Side-chain substitutions in an antibody Fv designed against aureocin A53

The target was the bacteriocin aureocin A53 from Paenibacillus, represented by the sequence: MIAKIIAYIIKYGSKAWDVIKVAIGSAWSSFKAAWDAGVWKATQWLVERSVYVEIIYEALKAVFGDN

The starting Fv, numbered sequentially along each chain, was: VH: QVQLVQSGAEVKKPGASVKVSCKASGYTFTEFFMHWVRQAPGQGLEWVGWIEPEEGITFYAQKFRGRVTMTRDTSISTAYMELSRLRSDDTAVYYCARLDIEVLGLGFDYWGRGTLVTVSS VL: QAVLTQPPSVSGAPGQRVTISCTGSSSKIGASPPIHWYQQLPGTAPKLLIYGNNKRPSGVPDRFSGSKSGTSASLAITGLQAEDEADYYCQSGEGVTLAVVFGGGTQLTVL

This is the structural model for those sequences.
Amino acid sequence: MIAKIIAYIIKYGSKAWDVIKVAIGSAWSSFKAAWDAGVWKATQWLVERSVYVEIIYEALKAVFGDN
Amino acid sequence: QVQLVQSGAEVKKPGASVKVSCKASGYTFTEFFMHWVRQAPGQGLEWVGWIEPEEGITFYAQKFRGRVTMTRDTSISTAYMELSRLRSDDTAVYYCARLDIEVLGLGFDYWGRGTLVTVSS
Amino acid sequence: QAVLTQPPSVSGAPGQRVTISCTGSSSKIGASPPIHWYQQLPGTAPKLLIYGNNKRPSGVPDRFSGSKSGTSASLAITGLQAEDEADYYCQSGEGVTLAVVFGGGTQLTVL
């Protein structure tokens, strides 16, 4: 799931972030800060907060995953 | 035991296309990025791009945009790289390599043995 | 656009210590992606030697070590052996796309 989240953010940019904001609420800013620090930091953020991984992935897939 | 088995060597003329395959086994193919790296004879390693195999999302090095297409078939755990409008300086060994994004800072932990593509008139 | 610079060649005698440098463009303020190292024996695919600046995968001897400081990374090989004769590449990425950059490679000769 983490690799798929990363790929969606790289492909869709701000549109992906709009979806993430809705999906995880106030936690989004912490995730965005980790992303801005580097993809490996964003990956670490997701590993340490695994409750958000499925929530984020399913939200992104529902919006962008039509195939 | 992770294996990446690549298709055999190819000889092509300038202007043709080539499609190299990389069959993965020993792990869940859709959980890892697949990268492609080439090496011209006597030269260093050059990154071509990556594919995320489940969603089919790709990212290509600037040099190859417009000429490279990366695809996959998840039913047979196989990644593909197609390079079009070949020229003599595309002669290289083309490697597939797996990236595990979840192990922070992990590089390419498994490589295919390479596919030699020779472009000659 | 990151560039990784390595010396084209280094040499050492059996039992000696050698180092291979990897110097990046340091024009960016902020995140510094991890450095990885690969060994490529003649006629073979590259093999992961060091990842995350200084970590060894299982099966890599502890005479191989990596470090990173400020503007550069270094691979050190102690107790140099004939089978260490190979090409060595450093690798980093661009922090937001997983785009990959390799150093130009270093040919190690064991005298």

All structures and effects on binding described here were computed by structure prediction, and none was measured in a laboratory.

The first candidate carried heavy F33->Y, which made for an essentially unchanged binder in the prediction. In CDR-H1, the phenylalanine had rested against target A3, I6 and A7. The tyrosine kept the packing on A3 and hydrogen bonded to the target backbone at A3 and A7, so polar contacts may have compensated for the nonpolar ones it gave up. The starting design remained the parent sequence.

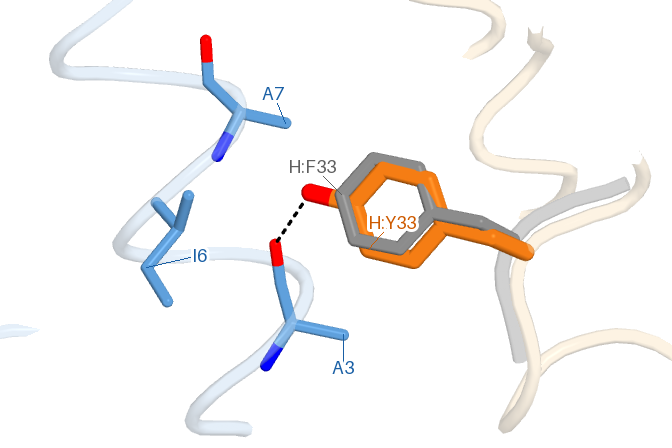
Heavy F33->Y, with the old side chain in gray, the new one in orange and target A3, I6 and A7 in blue. These views use one predicted model apiece and draw its polar contacts as dashes; only those that persist from model to model count as bonds in the text.

Heavy E54->D together with light P33->I likely left complex formation unaffected, according to the model. The shorter aspartate in CDR-H2 preserved both the packing and the salt bridge with target K4. In CDR-L1, the proline had leaned on target W40, whereas the isoleucine found no consistent partner, which suggested that this contact was dispensable. Neither substitution was carried forward.

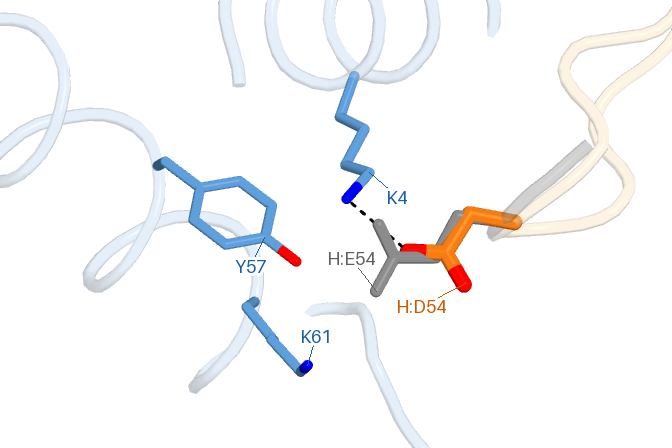
Heavy E54->D beside target K4, Y57 and K61.

Under heavy T30->W and heavy I57->A, predicted binding was severely impaired. The threonine in CDR-H1 had only grazed target K4, but the isoleucine in CDR-H2 had lain across target A7, Y8 and K11. Alanine would be expected to leave much of that helical surface uncovered. However, the complex could not be modelled reliably, and neither substitution could be singled out. The parent sequence was kept.

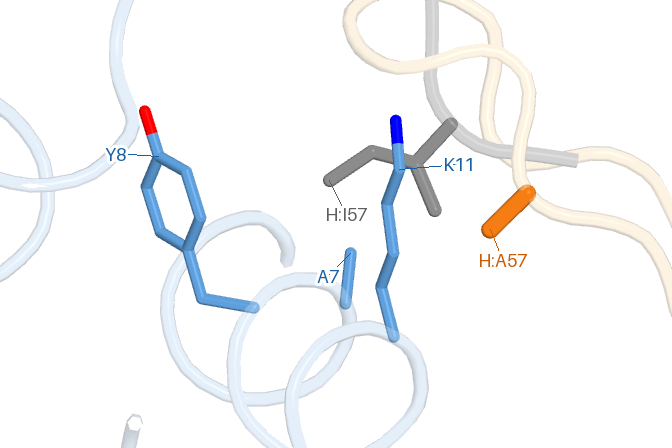
Heavy I57->A with target A7, Y8 and K11.

Following heavy E54->Y, heavy I101->D and light A31->G, the Fv was predicted to bind more weakly, and the candidate was set aside. Heavy E54 had formed a salt bridge with target K4, heavy I101 in CDR-H3 had sat against target A3, and light A31 had brushed target A37 and W40. The new contacts were uncertain, although losing a charge pair and placing a carboxylate beside a methyl group were both plausible costs.

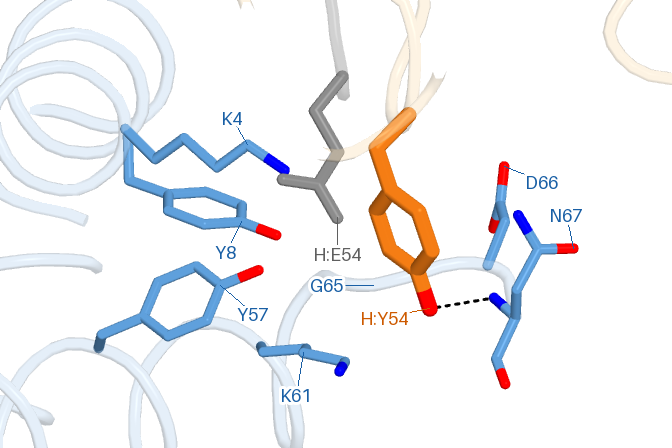
Heavy E54->Y among target residues including K4, Y8, Y57 and K61.

The combination of heavy I57->L, heavy L104->T and light P34->I pushed computed binding sharply downward. In the parent sequence, which was retained, heavy I57 covered target A7, Y8 and K11, light P34 met target W40, and heavy L104 had no stable contact. Leucine is about as hydrophobic as isoleucine but branches differently, so shape may have mattered. No dependable structure was obtained to separate that effect from the others.

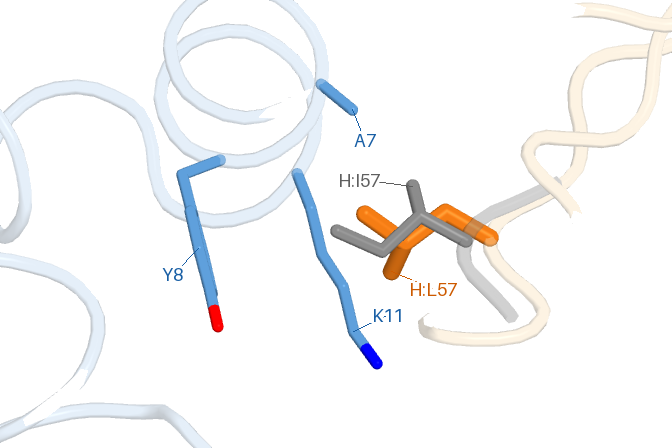
Heavy I57->L with target A7, Y8 and K11.

Against the target, heavy E52->R alone made for a much worse predicted binder and was discarded. The CDR-H2 glutamate had fitted against target K4 and A7, whereas the arginine variant could not be placed with confidence. A longer, positively charged side chain probably suited this site poorly because it would crowd the helix and face a lysine of like charge.

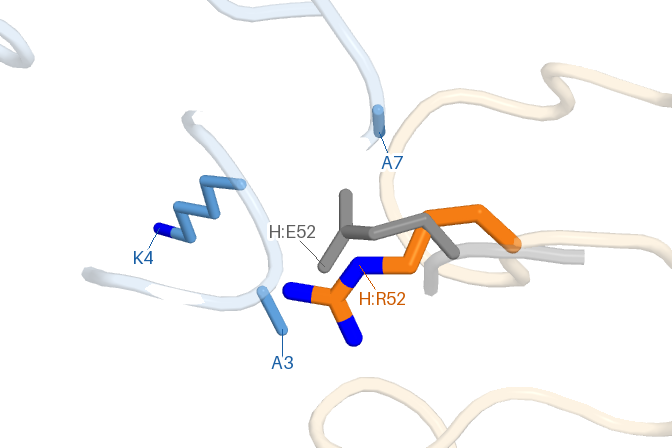
Heavy E52->R near target A3, K4 and A7.

Light P33->D with light G93->E likely favored complex formation in the model. The aspartate gave up the proline's contact with target W40, while the glutamate in CDR-L3 reached that tryptophan from a position where glycine had made no lasting contact. Its methylene groups may have offered the indole a new surface, but the two contributions were not separated. Both substitutions entered the parent sequence.

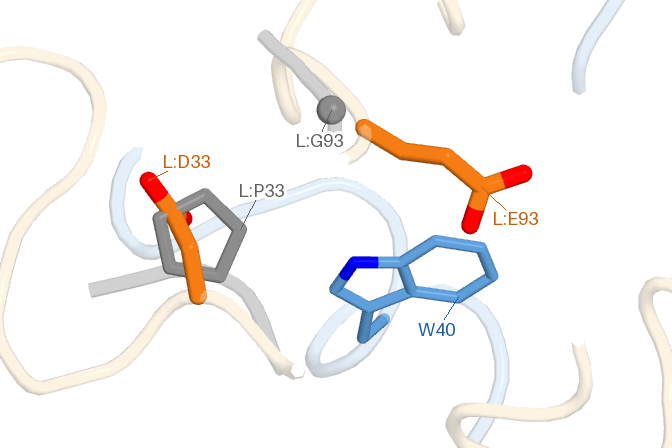
Light P33->D and light G93->E around target W40.

Modelled binding under heavy I57->T was greatly impaired, and the parent sequence stood. Threonine still met target A7 and K11 but no longer reached target Y8, and a new contact between heavy I101 and target I6 did not compensate. Because threonine is branched like isoleucine but shorter and polar, this single substitution suggested that the site needed the full nonpolar reach of isoleucine.

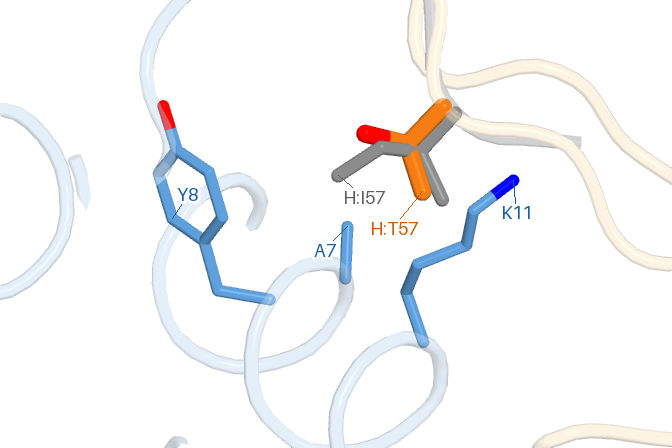
Heavy I57->T with target A7, Y8 and K11.

After heavy T30->D, heavy E31->V and heavy E102->V, the Fv was expected to bind more weakly. The two CDR-H1 positions remained peripheral, near target K4 and A3. In CDR-H3, the glutamate had lain against target I2, whereas valine only skimmed target I2 and V47, and heavy L104 lost a contact with target Q44. The shorter side chain may have loosened this loop's fit. None of the three was adopted.

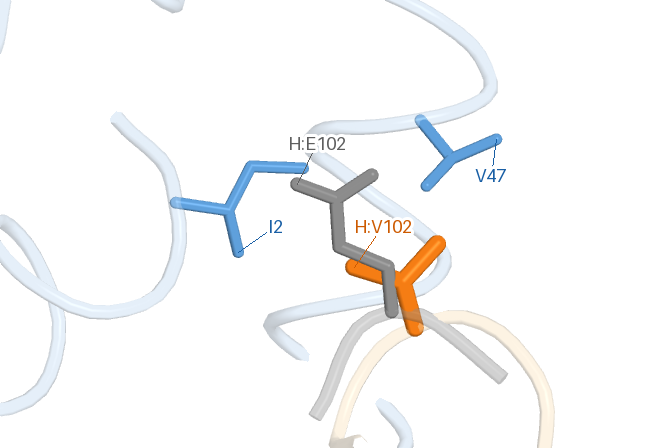
Heavy E102->V beside target I2 and V47.

Heavy E52->L with heavy G105->R drove predicted binding far downward, so both were dropped. Leucine retained the contacts with target K4 and A7 and added target A3, while the arginine in CDR-H3 lost the glycine's faint contact with target W40. Elsewhere, heavy F33 parted from target I6, and heavy E55 lost its hydrogen bond to target Y57. Extra local packing apparently did not repay the disturbance to neighboring residues.

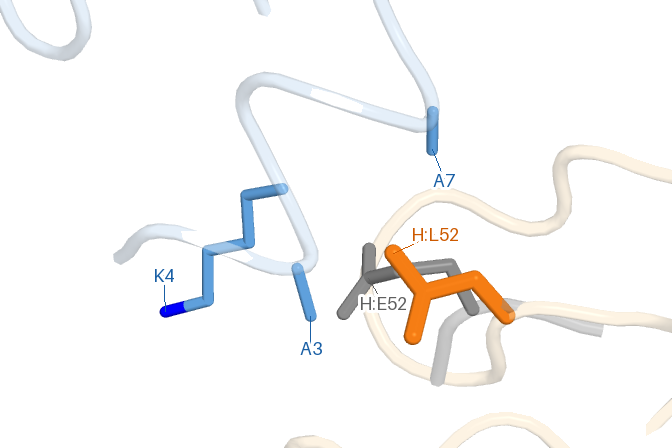
Heavy E52->L near target A3, K4 and A7.

Heavy F33->W, heavy F59->Y and light E93->R made for a far worse binder in the computation. Heavy F33 had covered target A3, I6 and A7, heavy F59 had lain at the edge of target I10, and light E93 had met target W40. An oversized ring or the charge reversal might have been responsible, but no trustworthy arrangement of the complex was available to decide. The parent sequence was unchanged.

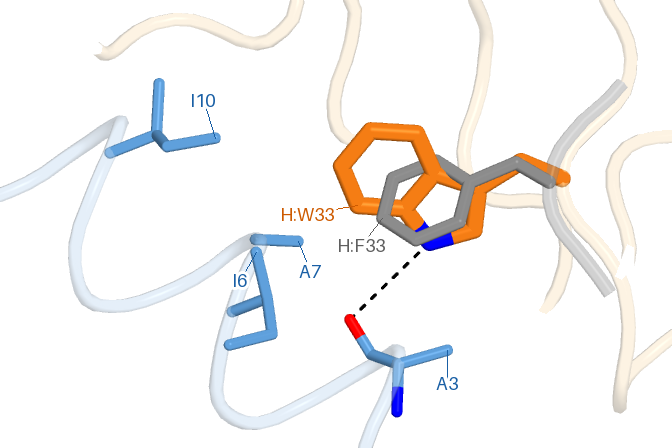
Heavy F33->W with target A3, I6, A7 and I10.

Light V96->N was predicted to favor complex formation strongly. The CDR-L3 valine had made only glancing contact with target I10, W35 and V39. Asparagine settled against target W35 and V39 and hydrogen bonded to the W35 backbone. Light T97 also came to rest on target I10, although light G95 lost its backbone hydrogen bond with target V39. The amide probably anchored the loop in a more favorable position, and this candidate became the parent sequence.

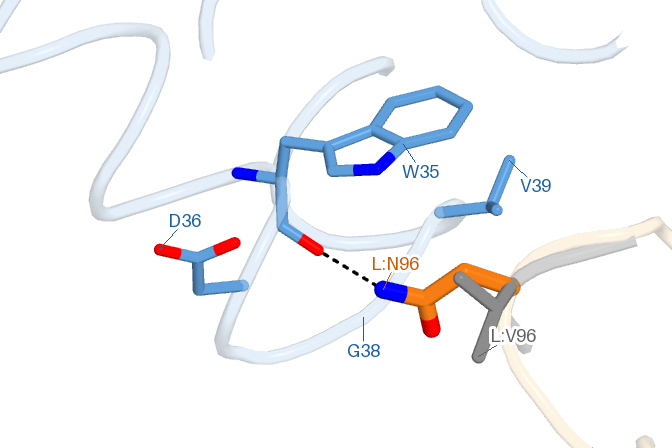
Light V96->N with target W35, D36, G38 and V39.

Under light G30->R, computed binding was preserved at about the same level. The CDR-L1 glycine had no regular partner, and arginine merely brushed target D36, A37 and G38. No salt bridge appeared, suggesting that a positive charge loosely placed near an acidic residue added little. The substitution was not retained.

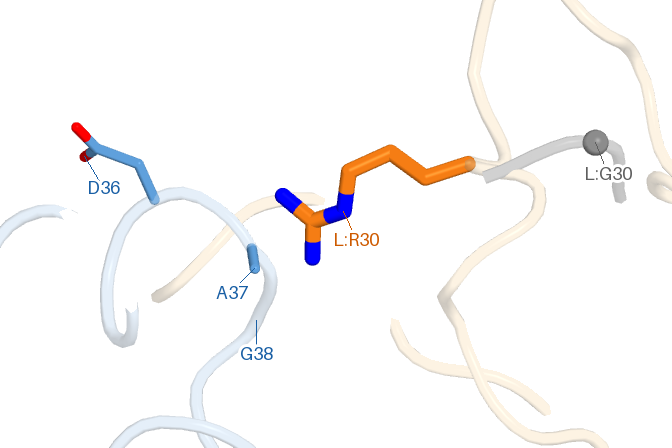
Light G30->R near target D36, A37 and G38, with the old binder laid onto the new pose.

Following heavy L99->M, heavy G107->A and light E93->Y, the Fv bound the target more strongly in the model. None of the new side chains held a consistent target contact, and the replaced glutamate had by then only grazed target V39. Instead, heavy I101 gained a backbone hydrogen bond to target T43 and heavy L106 reached target V39, while heavy W50 lost contact with target A7. The benefit was probably indirect, perhaps through the conformation of CDR-H3. All three substitutions were carried forward.

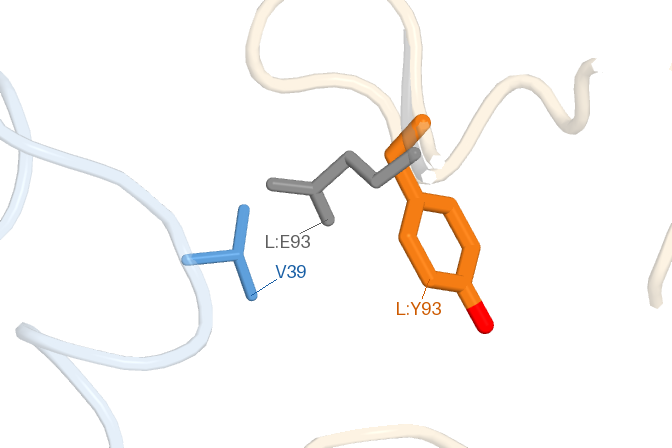
Light E93->Y with target V39.

Heavy V103->Y, light N96->V and light T97->G together pushed expected binding downward and were rejected. Heavy position 103 stayed at the margin of target W40. The valine still touched target W35 but lacked the hydrogen bond to its backbone, and the glycine surrendered most of the contact with target I10. Heavy I101 also lost its bond to target T43, and heavy E102 its contact with target V47. The decline was consistent with the earlier benefit of asparagine.

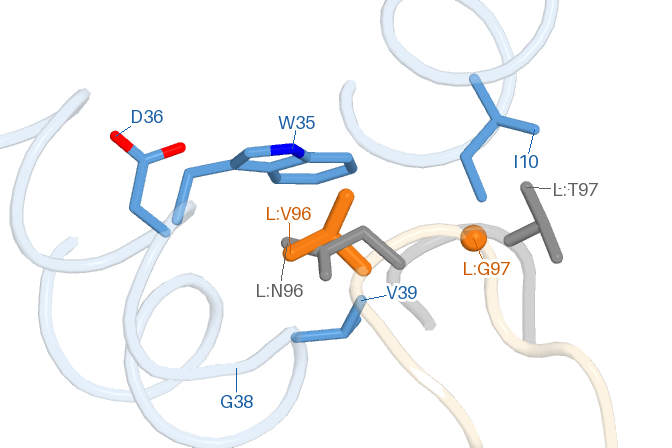
Light N96->V and light T97->G with target I10, W35, D36, G38 and V39.

On its own, heavy W50->Y made for a much poorer modelled binder. The CDR-H2 tryptophan had pressed against target I10, which the smaller tyrosine scarcely reached. Light T97 also lost target I10 and heavy I101 lost its bond to target T43, although light N96 gained contact with target V39. The broad indole seemed to support the surrounding interface as well as its own contact, and it stayed in the parent sequence.

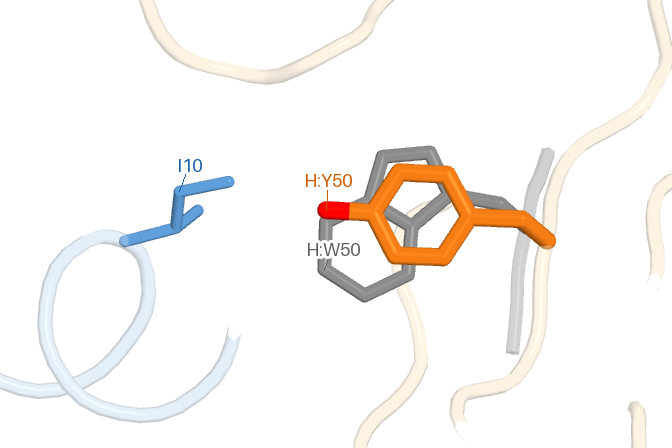
Heavy W50->Y beside target I10.

Binding under heavy L106->Q and light N96->T was predicted to be badly impaired. The CDR-H3 leucine had spanned target V39 and W40, whereas glutamine kept W40, lost V39 and hydrogen bonded to target T43. Threonine touched target W35 without bonding to its backbone, perhaps because it was too short. Heavy I101 again lost its bond to target T43, and heavy E102 its contact with target V47. Neither substitution was kept.

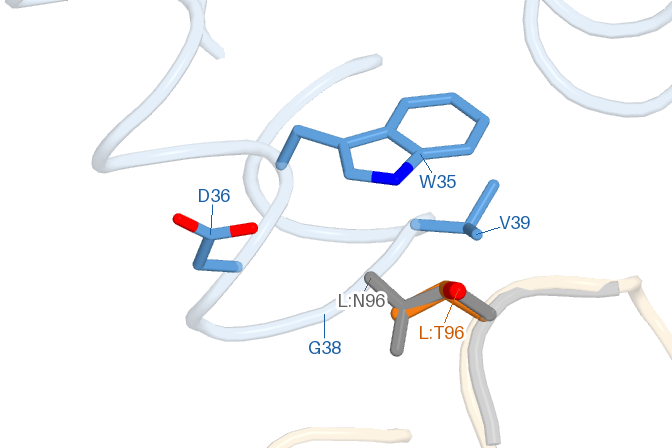
Light N96->T with target W35, D36, G38 and V39.

Heavy E54->M, heavy I57->Y and heavy L106->F sent computed binding steeply downward and were not adopted. Each new residue kept its predecessor's contacts, while the tyrosine added packing and a hydrogen bond with target Y12, and the phenylalanine added target I6 and T43. However, heavy F33 lost target I6, and heavy E52 and E55 both lost target K4. The larger rings may have gained their contacts by displacing the helix from its other partners.

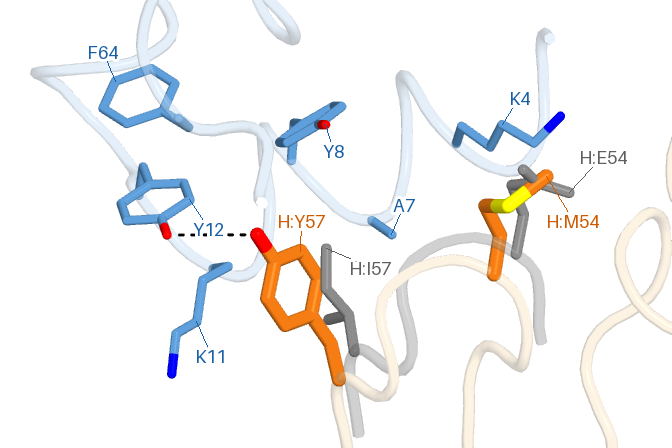
Heavy I57->Y and heavy E54->M with target K4, A7, Y8, K11, Y12 and F64.

The best design overall thus carried heavy L99->M and G107->A with light P33->D, G93->Y and V96->N. It was predicted to bind far better than the starting Fv, through a confidently modelled interface, and its sequence was: VH: QVQLVQSGAEVKKPGASVKVSCKASGYTFTEFFMHWVRQAPGQGLEWVGWIEPEEGITFYAQKFRGRVTMTRDTSISTAYMELSRLRSDDTAVYYCARMDIEVLGLAFDYWGRGTLVTVSS VL: QAVLTQPPSVSGAPGQRVTISCTGSSSKIGASDPIHWYQQLPGTAPKLLIYGNNKRPSGVPDRFSGSKSGTSASLAITGLQAEDEADYYCQSYEGNTLAVVFGGGTQLTVL

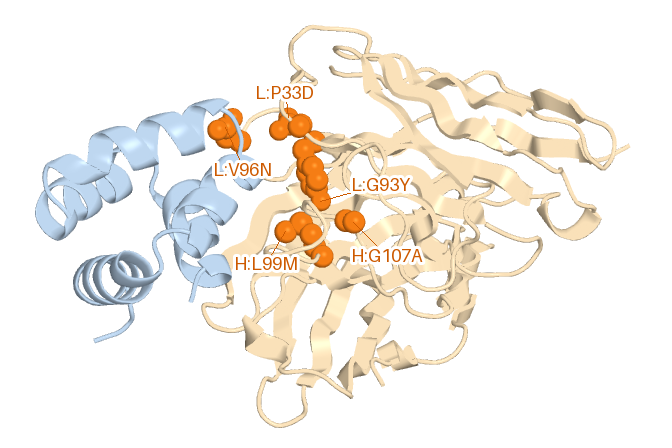
The final complex, with the target in pale blue, the binder in pale orange and side chains differing from the start as orange spheres.

Overall, the predictions favored closely fitted nonpolar side chains along the target's N-terminal helix. Heavy F33 covered target A3, I6 and A7, heavy I57 covered target A7, Y8 and K11, and heavy I101 and E102 met target I2. Heavy W50, with light T97 and L98, surrounded target I10. Single substitutions supported isoleucine at heavy 57 and tryptophan at heavy 50, while heavy 33 tolerated tyrosine. Around target K4, the preferred designs kept acidic residues at heavy 52, 54 and 55, with aspartate acceptable at 54 and heavy E55 hydrogen bonding to target Y8 and Y57.

On the surface from target W35 to V47, the predictions favored an asparagine at light 96 that could bond to the target backbone. It was accompanied by leucine at heavy 106 against target V39 and W40, light P34 against target W40, and backbone hydrogen bonds from heavy I101 and E102 to target T43 and Q44. The predictions argued against arginine at heavy 52, a smaller ring at heavy 50 and a short polar residue at heavy 57. Less directly, the combined substitutions cautioned against adding bulk that made new contacts at the expense of established ones.